The target was spore-associated protein A from Streptomyces.

Target sequence: MATFGTVAGIAAASVIAVPGTADAATAGAYNGVCGPGFVVIDSLPVGNEGTVYLTYQKSSGSNCAVSVRKGTGGPIAMAVSLARSDDPSTRISDEGDYTTYAGPVWVNARGACVDWGGVVGAGYSHRENDHCG

Starting binder: DNEERIKILFELRRKFKSGEISKEEAKKVLEKRKEEAEKETKYVSYMQLVIINLIQKEVEKAPQ

Predicted starting complex, target first:
């Protein structure tokens, strides 16, 4: 694993030249933590401080959510939450004092709608009965 | 309603951080709000519980 100081190339000694950010407009962009096969299908702004991303992995029918902070600095209150809309027992969240992101959290929502949302600093957003499969 | 209850939680947080209410006052209000939200099954009530948990952690860390 190598530092961002290495050119965008990937070496066998594993320089992760994550383009030190996502693309040019992307402070607070989805950071990939949901894992392979999870593709962003929606996002919610959380005040001016961050974004909640909803992702979907077609192979499993699972959703994953992550809240990502736009700003920098010390830890702030952050949360992400996700559920099948038809089953409150699937509700899962991650909340705490974080510097960059909260989550990921996963739920298998095949055949269902999802409820999802998050908190970044003083902002929150949520949606319910969304992305029904 | 539940959206207004979330706004009240963020106002409570603001008052606590500004010193308008004490640590003990904030703890008492948060426990009461938690009990109320736990009686409901809607997702927005679950979001209240998540937000309450965040604020409780901030209040617990604060000096007396």
């Amino acid at each position: 694993m190598a530092t961002f100081g290495t050119v965008a190339g990937i070496a066998a000694a594993s320089v992760i030249a994550v383009p030190g950010t996502a693309d040019a407009a992307t402070a607070g962009a989805y950071n990939g933590v949901c894992g392979p096969g999870f593709v962003v299908i929606d996002s919610l702004p959380v005040g001016n401080e961050g974004t909640v991303y909803l992702t979907y992995q077609k192979s499993s029918g699972s959703n994953c959510a992550v809240s990502v902070r736009k700003g920098t600095g010390g830890p702030i209150a952050m949360a992400v939450s996700l559920a099948r809309s038809d089953d409150p027992s699937t509700r899962i969240s991650d909340e705490g004092d974080y510097t960059t992101y909260a989550g990921p959290v996963w739920v298998n929502a095949r055949g269902a709608c999802v409820d999802w949302g998050g908190v970044v600093g003083a902002g929150y957003s949520h949606r319910e009965n969304d992305h029904c499969g | 309603d539940n959206e207004e209850r979330i706004k009240i939680l963020f106002e409570l947080r603001r008052k606590f951080k500004s010193g308008e209410i004490s640590k003990e006052e904030a703890k008492k209000v948060l426990e009461k709000r938690k009990e109320e939200a736990e009686k409901e099954t809607k997702y927005v009530s679950y979001m209240q519980l998540v937000i309450i948990n965040l604020i409780q952690k901030e209040v617990e860390k604060a000096p007396q």

All structures and binding effects were computed rather than measured, and may be mistaken.

The first mutant was Y46Q/K57N, in the binder's third helix. Tyr46 had rested against target Arg91 and Ser93, hydrogen-bonding to the latter, while Lys57 had bonded to the backbone of target Glu95. Adding these replacements was expected to weaken binding, so the start remained the reference, the design to beat. Gln46 touched target Pro88 and Arg91 but lost Ser93, and Asn57 found no lasting partner. Either loss could have been responsible.

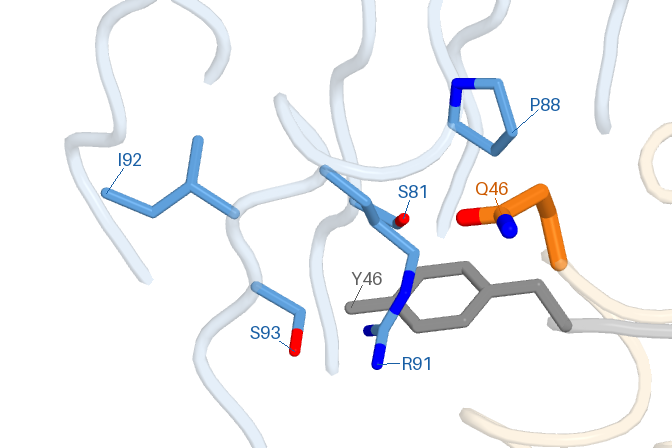
Y46Q near target Pro88, Arg91 and Ser93, with the old side chain gray, the new one orange and target residues blue. Each close-up shows one of several predicted models, with close polar atoms joined by dashes; some don't hold up in repeat predictions, and the text doesn't count them.

Y43D/Y46E exchanged two tyrosines for acids. Binder Tyr43 had hydrogen-bonded to target Ser81 and lain against Asp115, Trp116 and Glu128, while Tyr46 had covered target Arg91 and Ser93. The predicted outcome was a loss of affinity. Asp43 made no stable contact, and Glu46 kept only target Arg91. Lost ring packing and repulsion from the target's acids were both plausible causes.

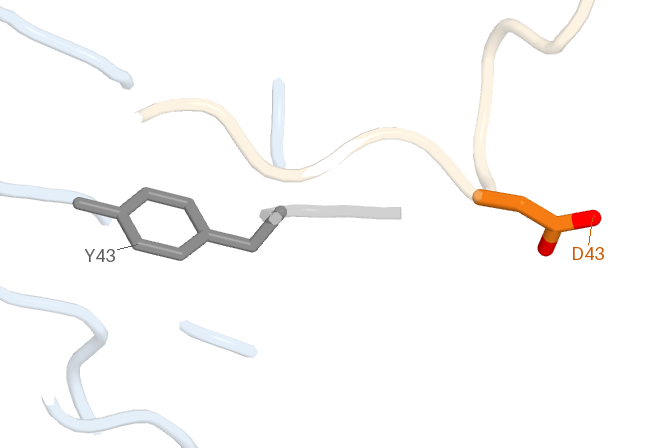
Y43D, with the old binder laid onto the new pose and no target residue close enough to draw.

K42S/E58L altered a binder loop lysine that grazed target Arg91 and a third-helix glutamate near target Asp97. The pair made predicted binding stronger and became the reference. Ser42 still only brushed the arginine, and Leu58 had no steady partner. Each replacement removed a charge from beside a like charge, which may have helped, though neither was tested alone.

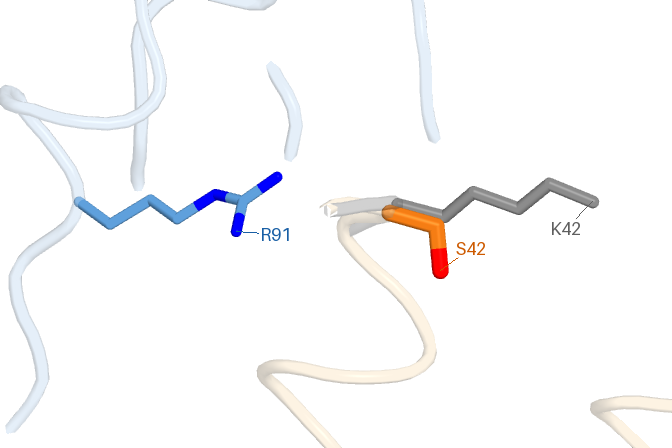
K42S beside target Arg91.

Y43K removed the ring that now met target Ser81, Asp115, Trp116, His126 and Glu128. Our calculations indicated that it disfavored complex formation. Lys43 engaged nothing consistently, the binder shifted, and its Tyr46 lost the hydrogen bonds to target Ser93. Despite the nearby acids, a positive charge apparently could not substitute for a broad, flat side chain.

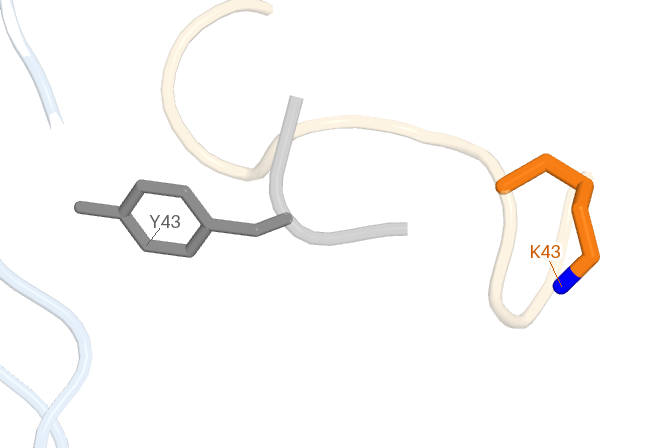
Y43K, with the old binder overlaid on the new pose and no target residue within drawing range.

S42K/L54F restored the lysine near target Arg91 and enlarged binder Leu54, which had nestled among target Ala77, Met78, Glu95, Gly96 and Val119. The computed change in binding was a large decrease. No reliable pose emerged. Because the starting binder had accommodated Lys42, crowding by Phe54 seemed the likelier cause.

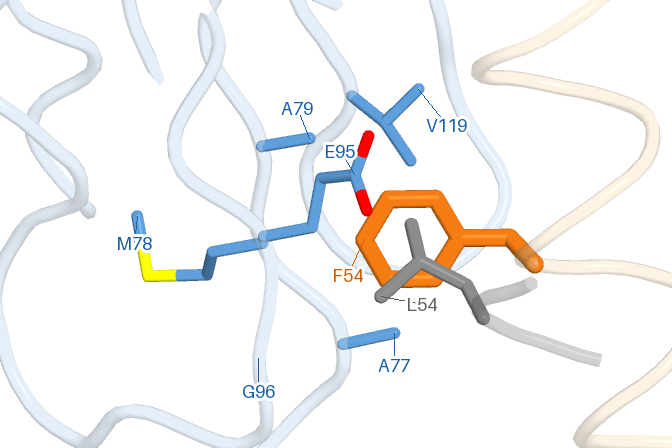
L54F among target Ala77, Met78, Glu95, Gly96 and Val119.

S42E/Y43K put an acid where serine had skimmed target Arg91, and a lysine in place of the ring against target Trp116 and its neighbors. Adding both was expected to make binding far weaker. Glu42 found no steady partner, Lys43 hydrogen-bonded to target Asn129, and the binder moved, losing bonds to target Arg91 and Ser93. This again suggested that the ring helped position the helix.

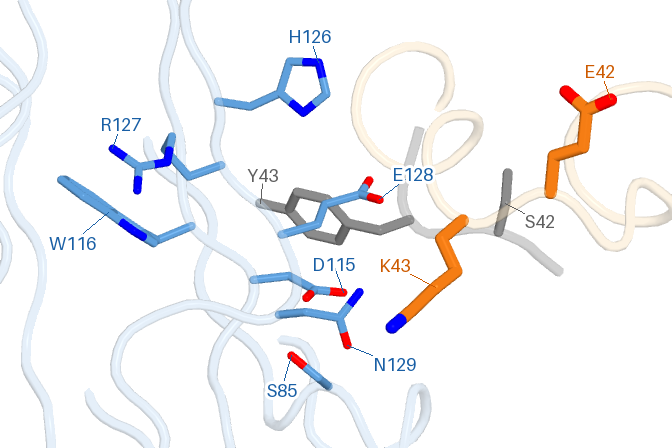
S42E/Y43K with target Asp115, Trp116, His126, Glu128 and Asn129.

Y43H offered a different ring to the tyrosine's site between target Ser81, Trp116 and His126. The prediction was a large loss of affinity. The binder could not be placed with confidence, leaving no contacts to interpret, but histidine may have been too small or too polar.

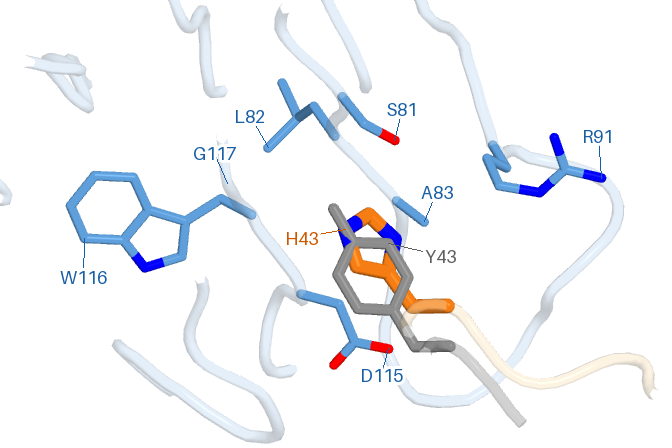
Y43H near target Ser81, Ala83, Asp115 and Trp116.

I51Y replaced a third-helix isoleucine that leaned on target Val119 and Tyr124. It made modelled binding much weaker. Tyr51 kept target Val119 and bonded to the backbone of Gly121, but binder Phe10, Tyr46 and Leu54 each lost some packing. The extra bulk probably disturbed more than the hydrogen bond repaid.

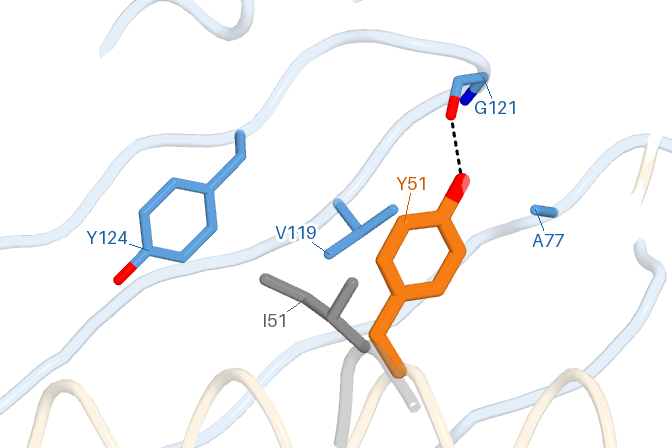
I51Y with target Val119, Gly121 and Tyr124.

Y43F removed only the hydroxyl through which the tyrosine had bonded to target Ser81. Our calculations indicated that this favored complex formation, and it joined K42S/E58L in the reference. Phe43 retained the ring's packing partners and also lay against target Ser81 and Ala83. Burying a hydroxyl means stripping away its water, and here the hydrogen bond may not have covered that cost.

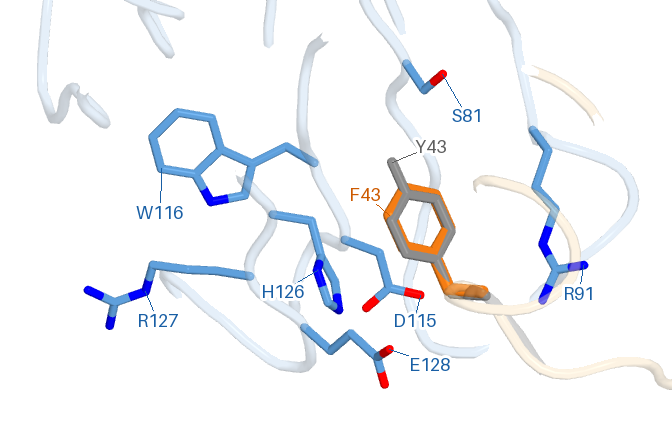
Y43F among target Ser81, Asp115, Trp116, His126 and Glu128.

V44R changed a third-helix valine at the fringe of target Tyr124, His126 and Glu128. Computed binding showed essentially no change, and the reference kept valine. Arg44 touched target His126 and bonded to Glu128 through its own backbone. No salt bridge appeared, so the new charge seemed to contribute little.

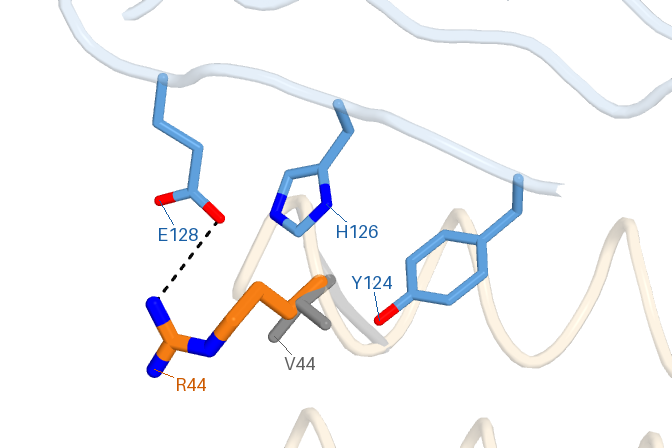
V44R beside target Tyr124, His126 and Glu128.

F43L/K57R replaced the ring lying against target Trp116 and its neighbors, along with a lysine now scarcely reaching target Glu95 and Gly96. Adding the pair was expected to weaken binding greatly. No dependable pose was found. The earlier mutants at binder position 43 pointed to the missing ring, although Arg57 could have contributed.

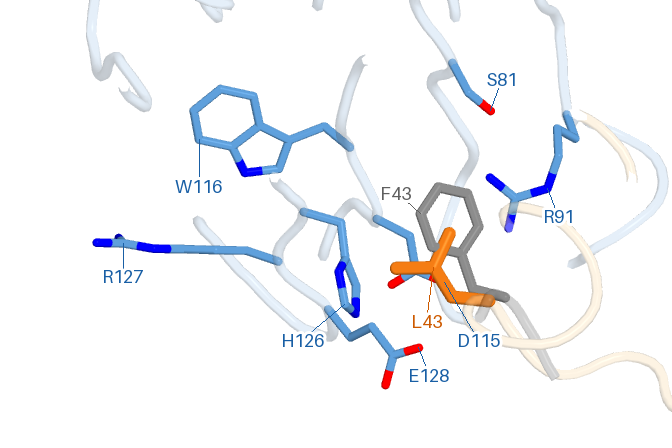
F43L with target Ser81, Asp115, Trp116 and His126.

V44I/L54A enlarged the valine bordering target His126 and shortened the leucine that spanned target Ala77, Met78, Glu95, Gly96 and Val119. The predicted outcome was lower affinity. Ile44 made the same contacts as Arg44 had, whereas Ala54 reached only target Glu95. An underfilled site at binder position 54 was the likely reason.

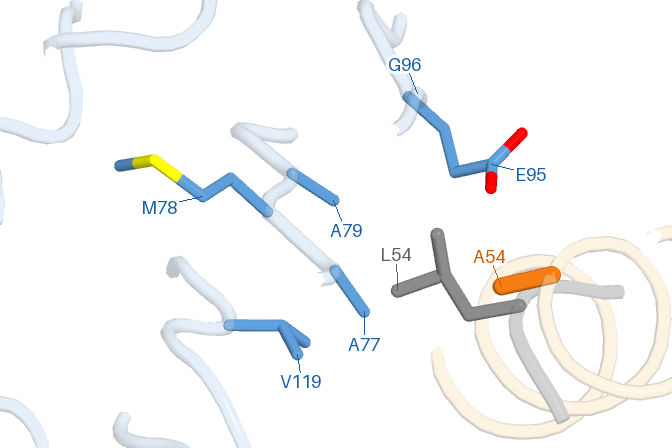
L54A among target Ala77, Met78, Glu95, Gly96 and Val119.

L54V put valine into that same site, with no accompanying replacement. It made predicted binding weaker. Val54 held target Ala77, Glu95 and Gly96 but missed Met78 and Val119. Its shorter reach probably mattered, and valine also tends to suit helices less well than leucine.

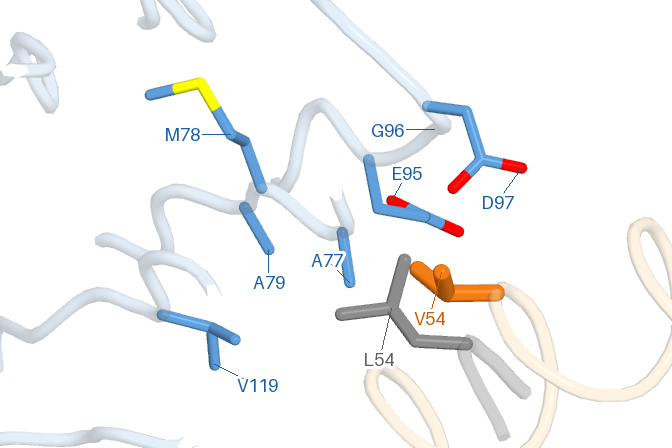
L54V with target Ala77, Met78, Glu95, Gly96 and Val119.

V50Y introduced a ring where a third-helix valine had sat against target Glu95. Our calculations indicated that it strongly disfavored complex formation. Without a trustworthy pose the cause remained uncertain, but the helix may have lain too close to the target's strands to admit tyrosine.

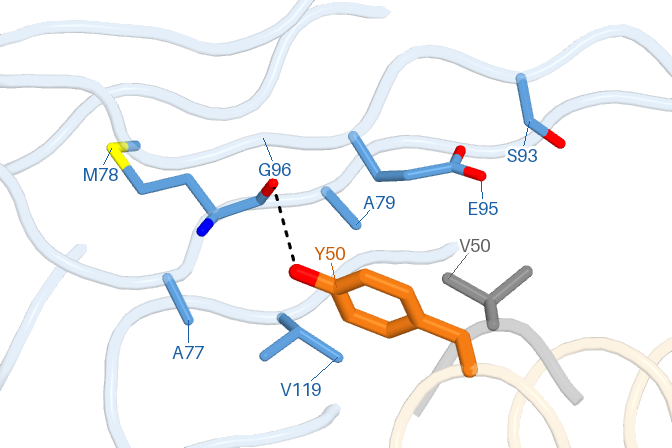
V50Y near target Ala79, Ser93 and Glu95.

F10L, in the binder's first helix, replaced a ring that touched target Ala122 and Tyr124. The computed change in binding was an increase, and this mutant became the reference. Leu10 met target Val119 and Ala122, while binder Arg13 gained contact with target Ala77 and a salt bridge to Asp97. The smaller side chain may have let the helix settle differently, so part of the benefit could have arisen a turn away.

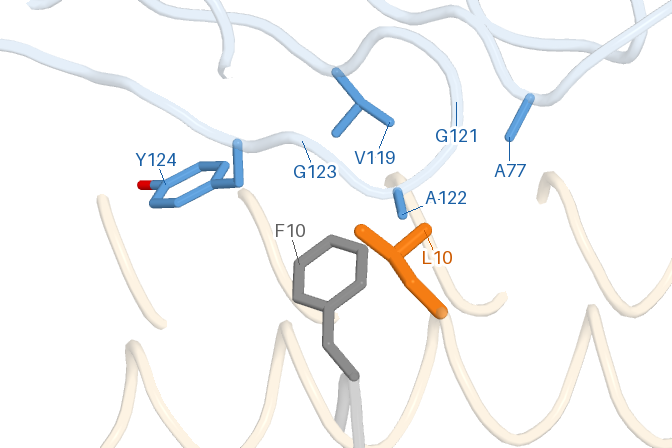
F10L beside target Val119, Ala122 and Tyr124.

L10Y put a ring back where leucine had met target Val119 and Ala122. Adding it was expected to loosen binding, so leucine stayed. Tyr10 touched target Ala122 and Tyr124, as phenylalanine had, and binder Arg13 lost target Ala77 and Asp97. That reversal supported a link between the side chain at position 10 and the salt bridge.

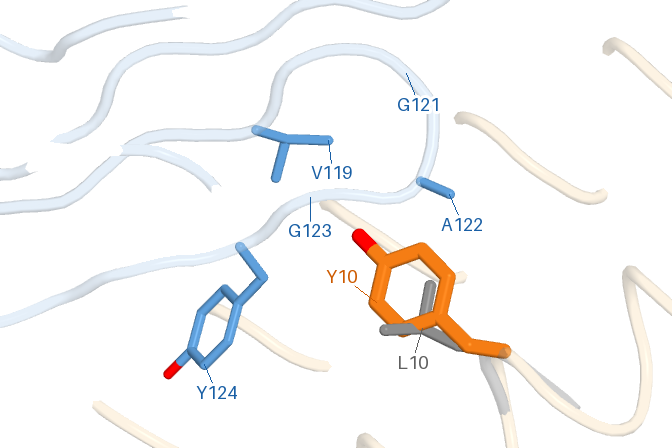
L10Y near target Val119, Ala122 and Tyr124, with the old binder laid onto the new pose.

M47E placed an acid where a third-helix methionine had contacted target Ser81 and Tyr124. The predicted outcome was a large loss of affinity. Glu47 still touched that tyrosine and even hydrogen-bonded to the serine, so its own contacts did not explain the result. Partly burying a charge may have been costly, and bonds to target Arg91 and Glu95 disappeared elsewhere.

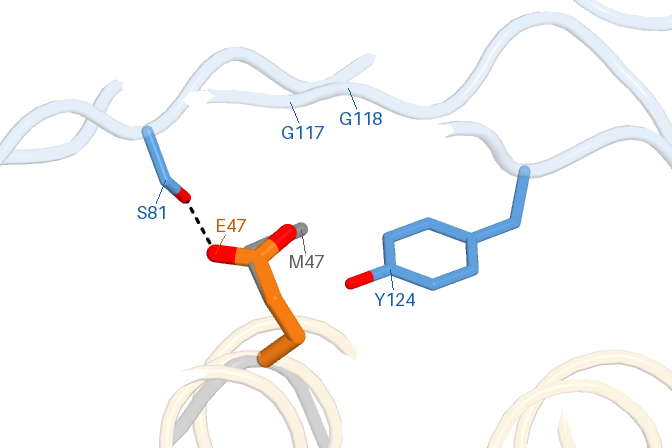
M47E with target Ser81, Gly117, Gly118 and Tyr124.

K17H/L54R changed a first-helix lysine that grazed target Pro75 and the leucine resting on target Ala77, Glu95 and Gly96. Together they made modelled binding far weaker. His17 had no lasting contact, while Arg54 gave up target Ala77 and formed salt bridges with Glu95 and Asp97. Binder Lys57 also lost its bond to the target's backbone. The bridges probably could not replace leucine's fit, though the two replacements were not separated.

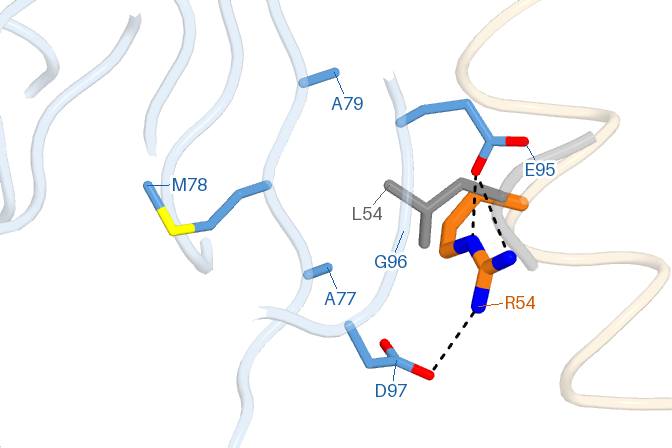
L54R among target Ala77, Glu95, Gly96 and Asp97.

The best design overall carried F10L/K42S/Y43F/E58L. It was predicted to bind far better than the start, with a confidently modelled interface.

Final binder: DNEERIKILLELRRKFKSGEISKEEAKKVLEKRKEEAEKETSFVSYMQLVIINLIQKLVEKAPQ

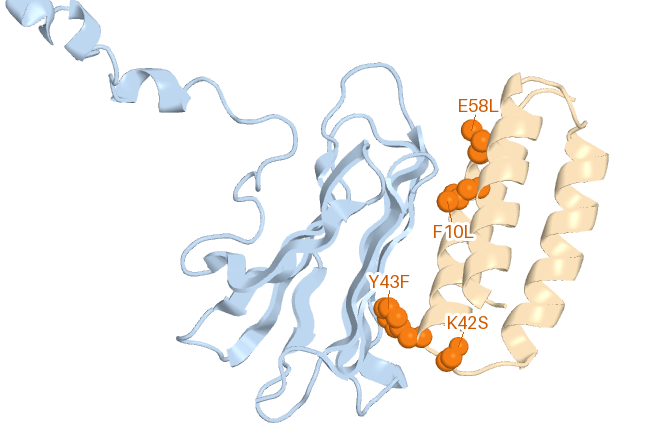
The whole final complex, with the target pale blue, the binder pale orange and side chains that differ from the start as orange spheres.

The predictions favored a binder whose third helix laid closely fitted, mostly nonpolar side chains across the target's strands. Binder position 43 did best with phenylalanine against target Trp116 and His126, and position 54 with leucine against target Ala77, Glu95 and Gly96. Between them, the favored binder kept Tyr46 for packing and hydrogen bonding, uncharged Met47, and compact Val50 and Ile51. On the first helix, leucine at position 10 outranked both rings, possibly by letting Arg13 pair with target Asp97. Neutral residues at binder positions 42 and 58 were favored as a pair, position 44 tolerated arginine, and Thr41, Asn53 and Lys57 supplied hydrogen bonds. The predictions argued against charges at positions 43, 47 and 54, bulky rings at 50, 51 and 54, and shortening Leu54, even when a replacement brought a new hydrogen bond or salt bridge.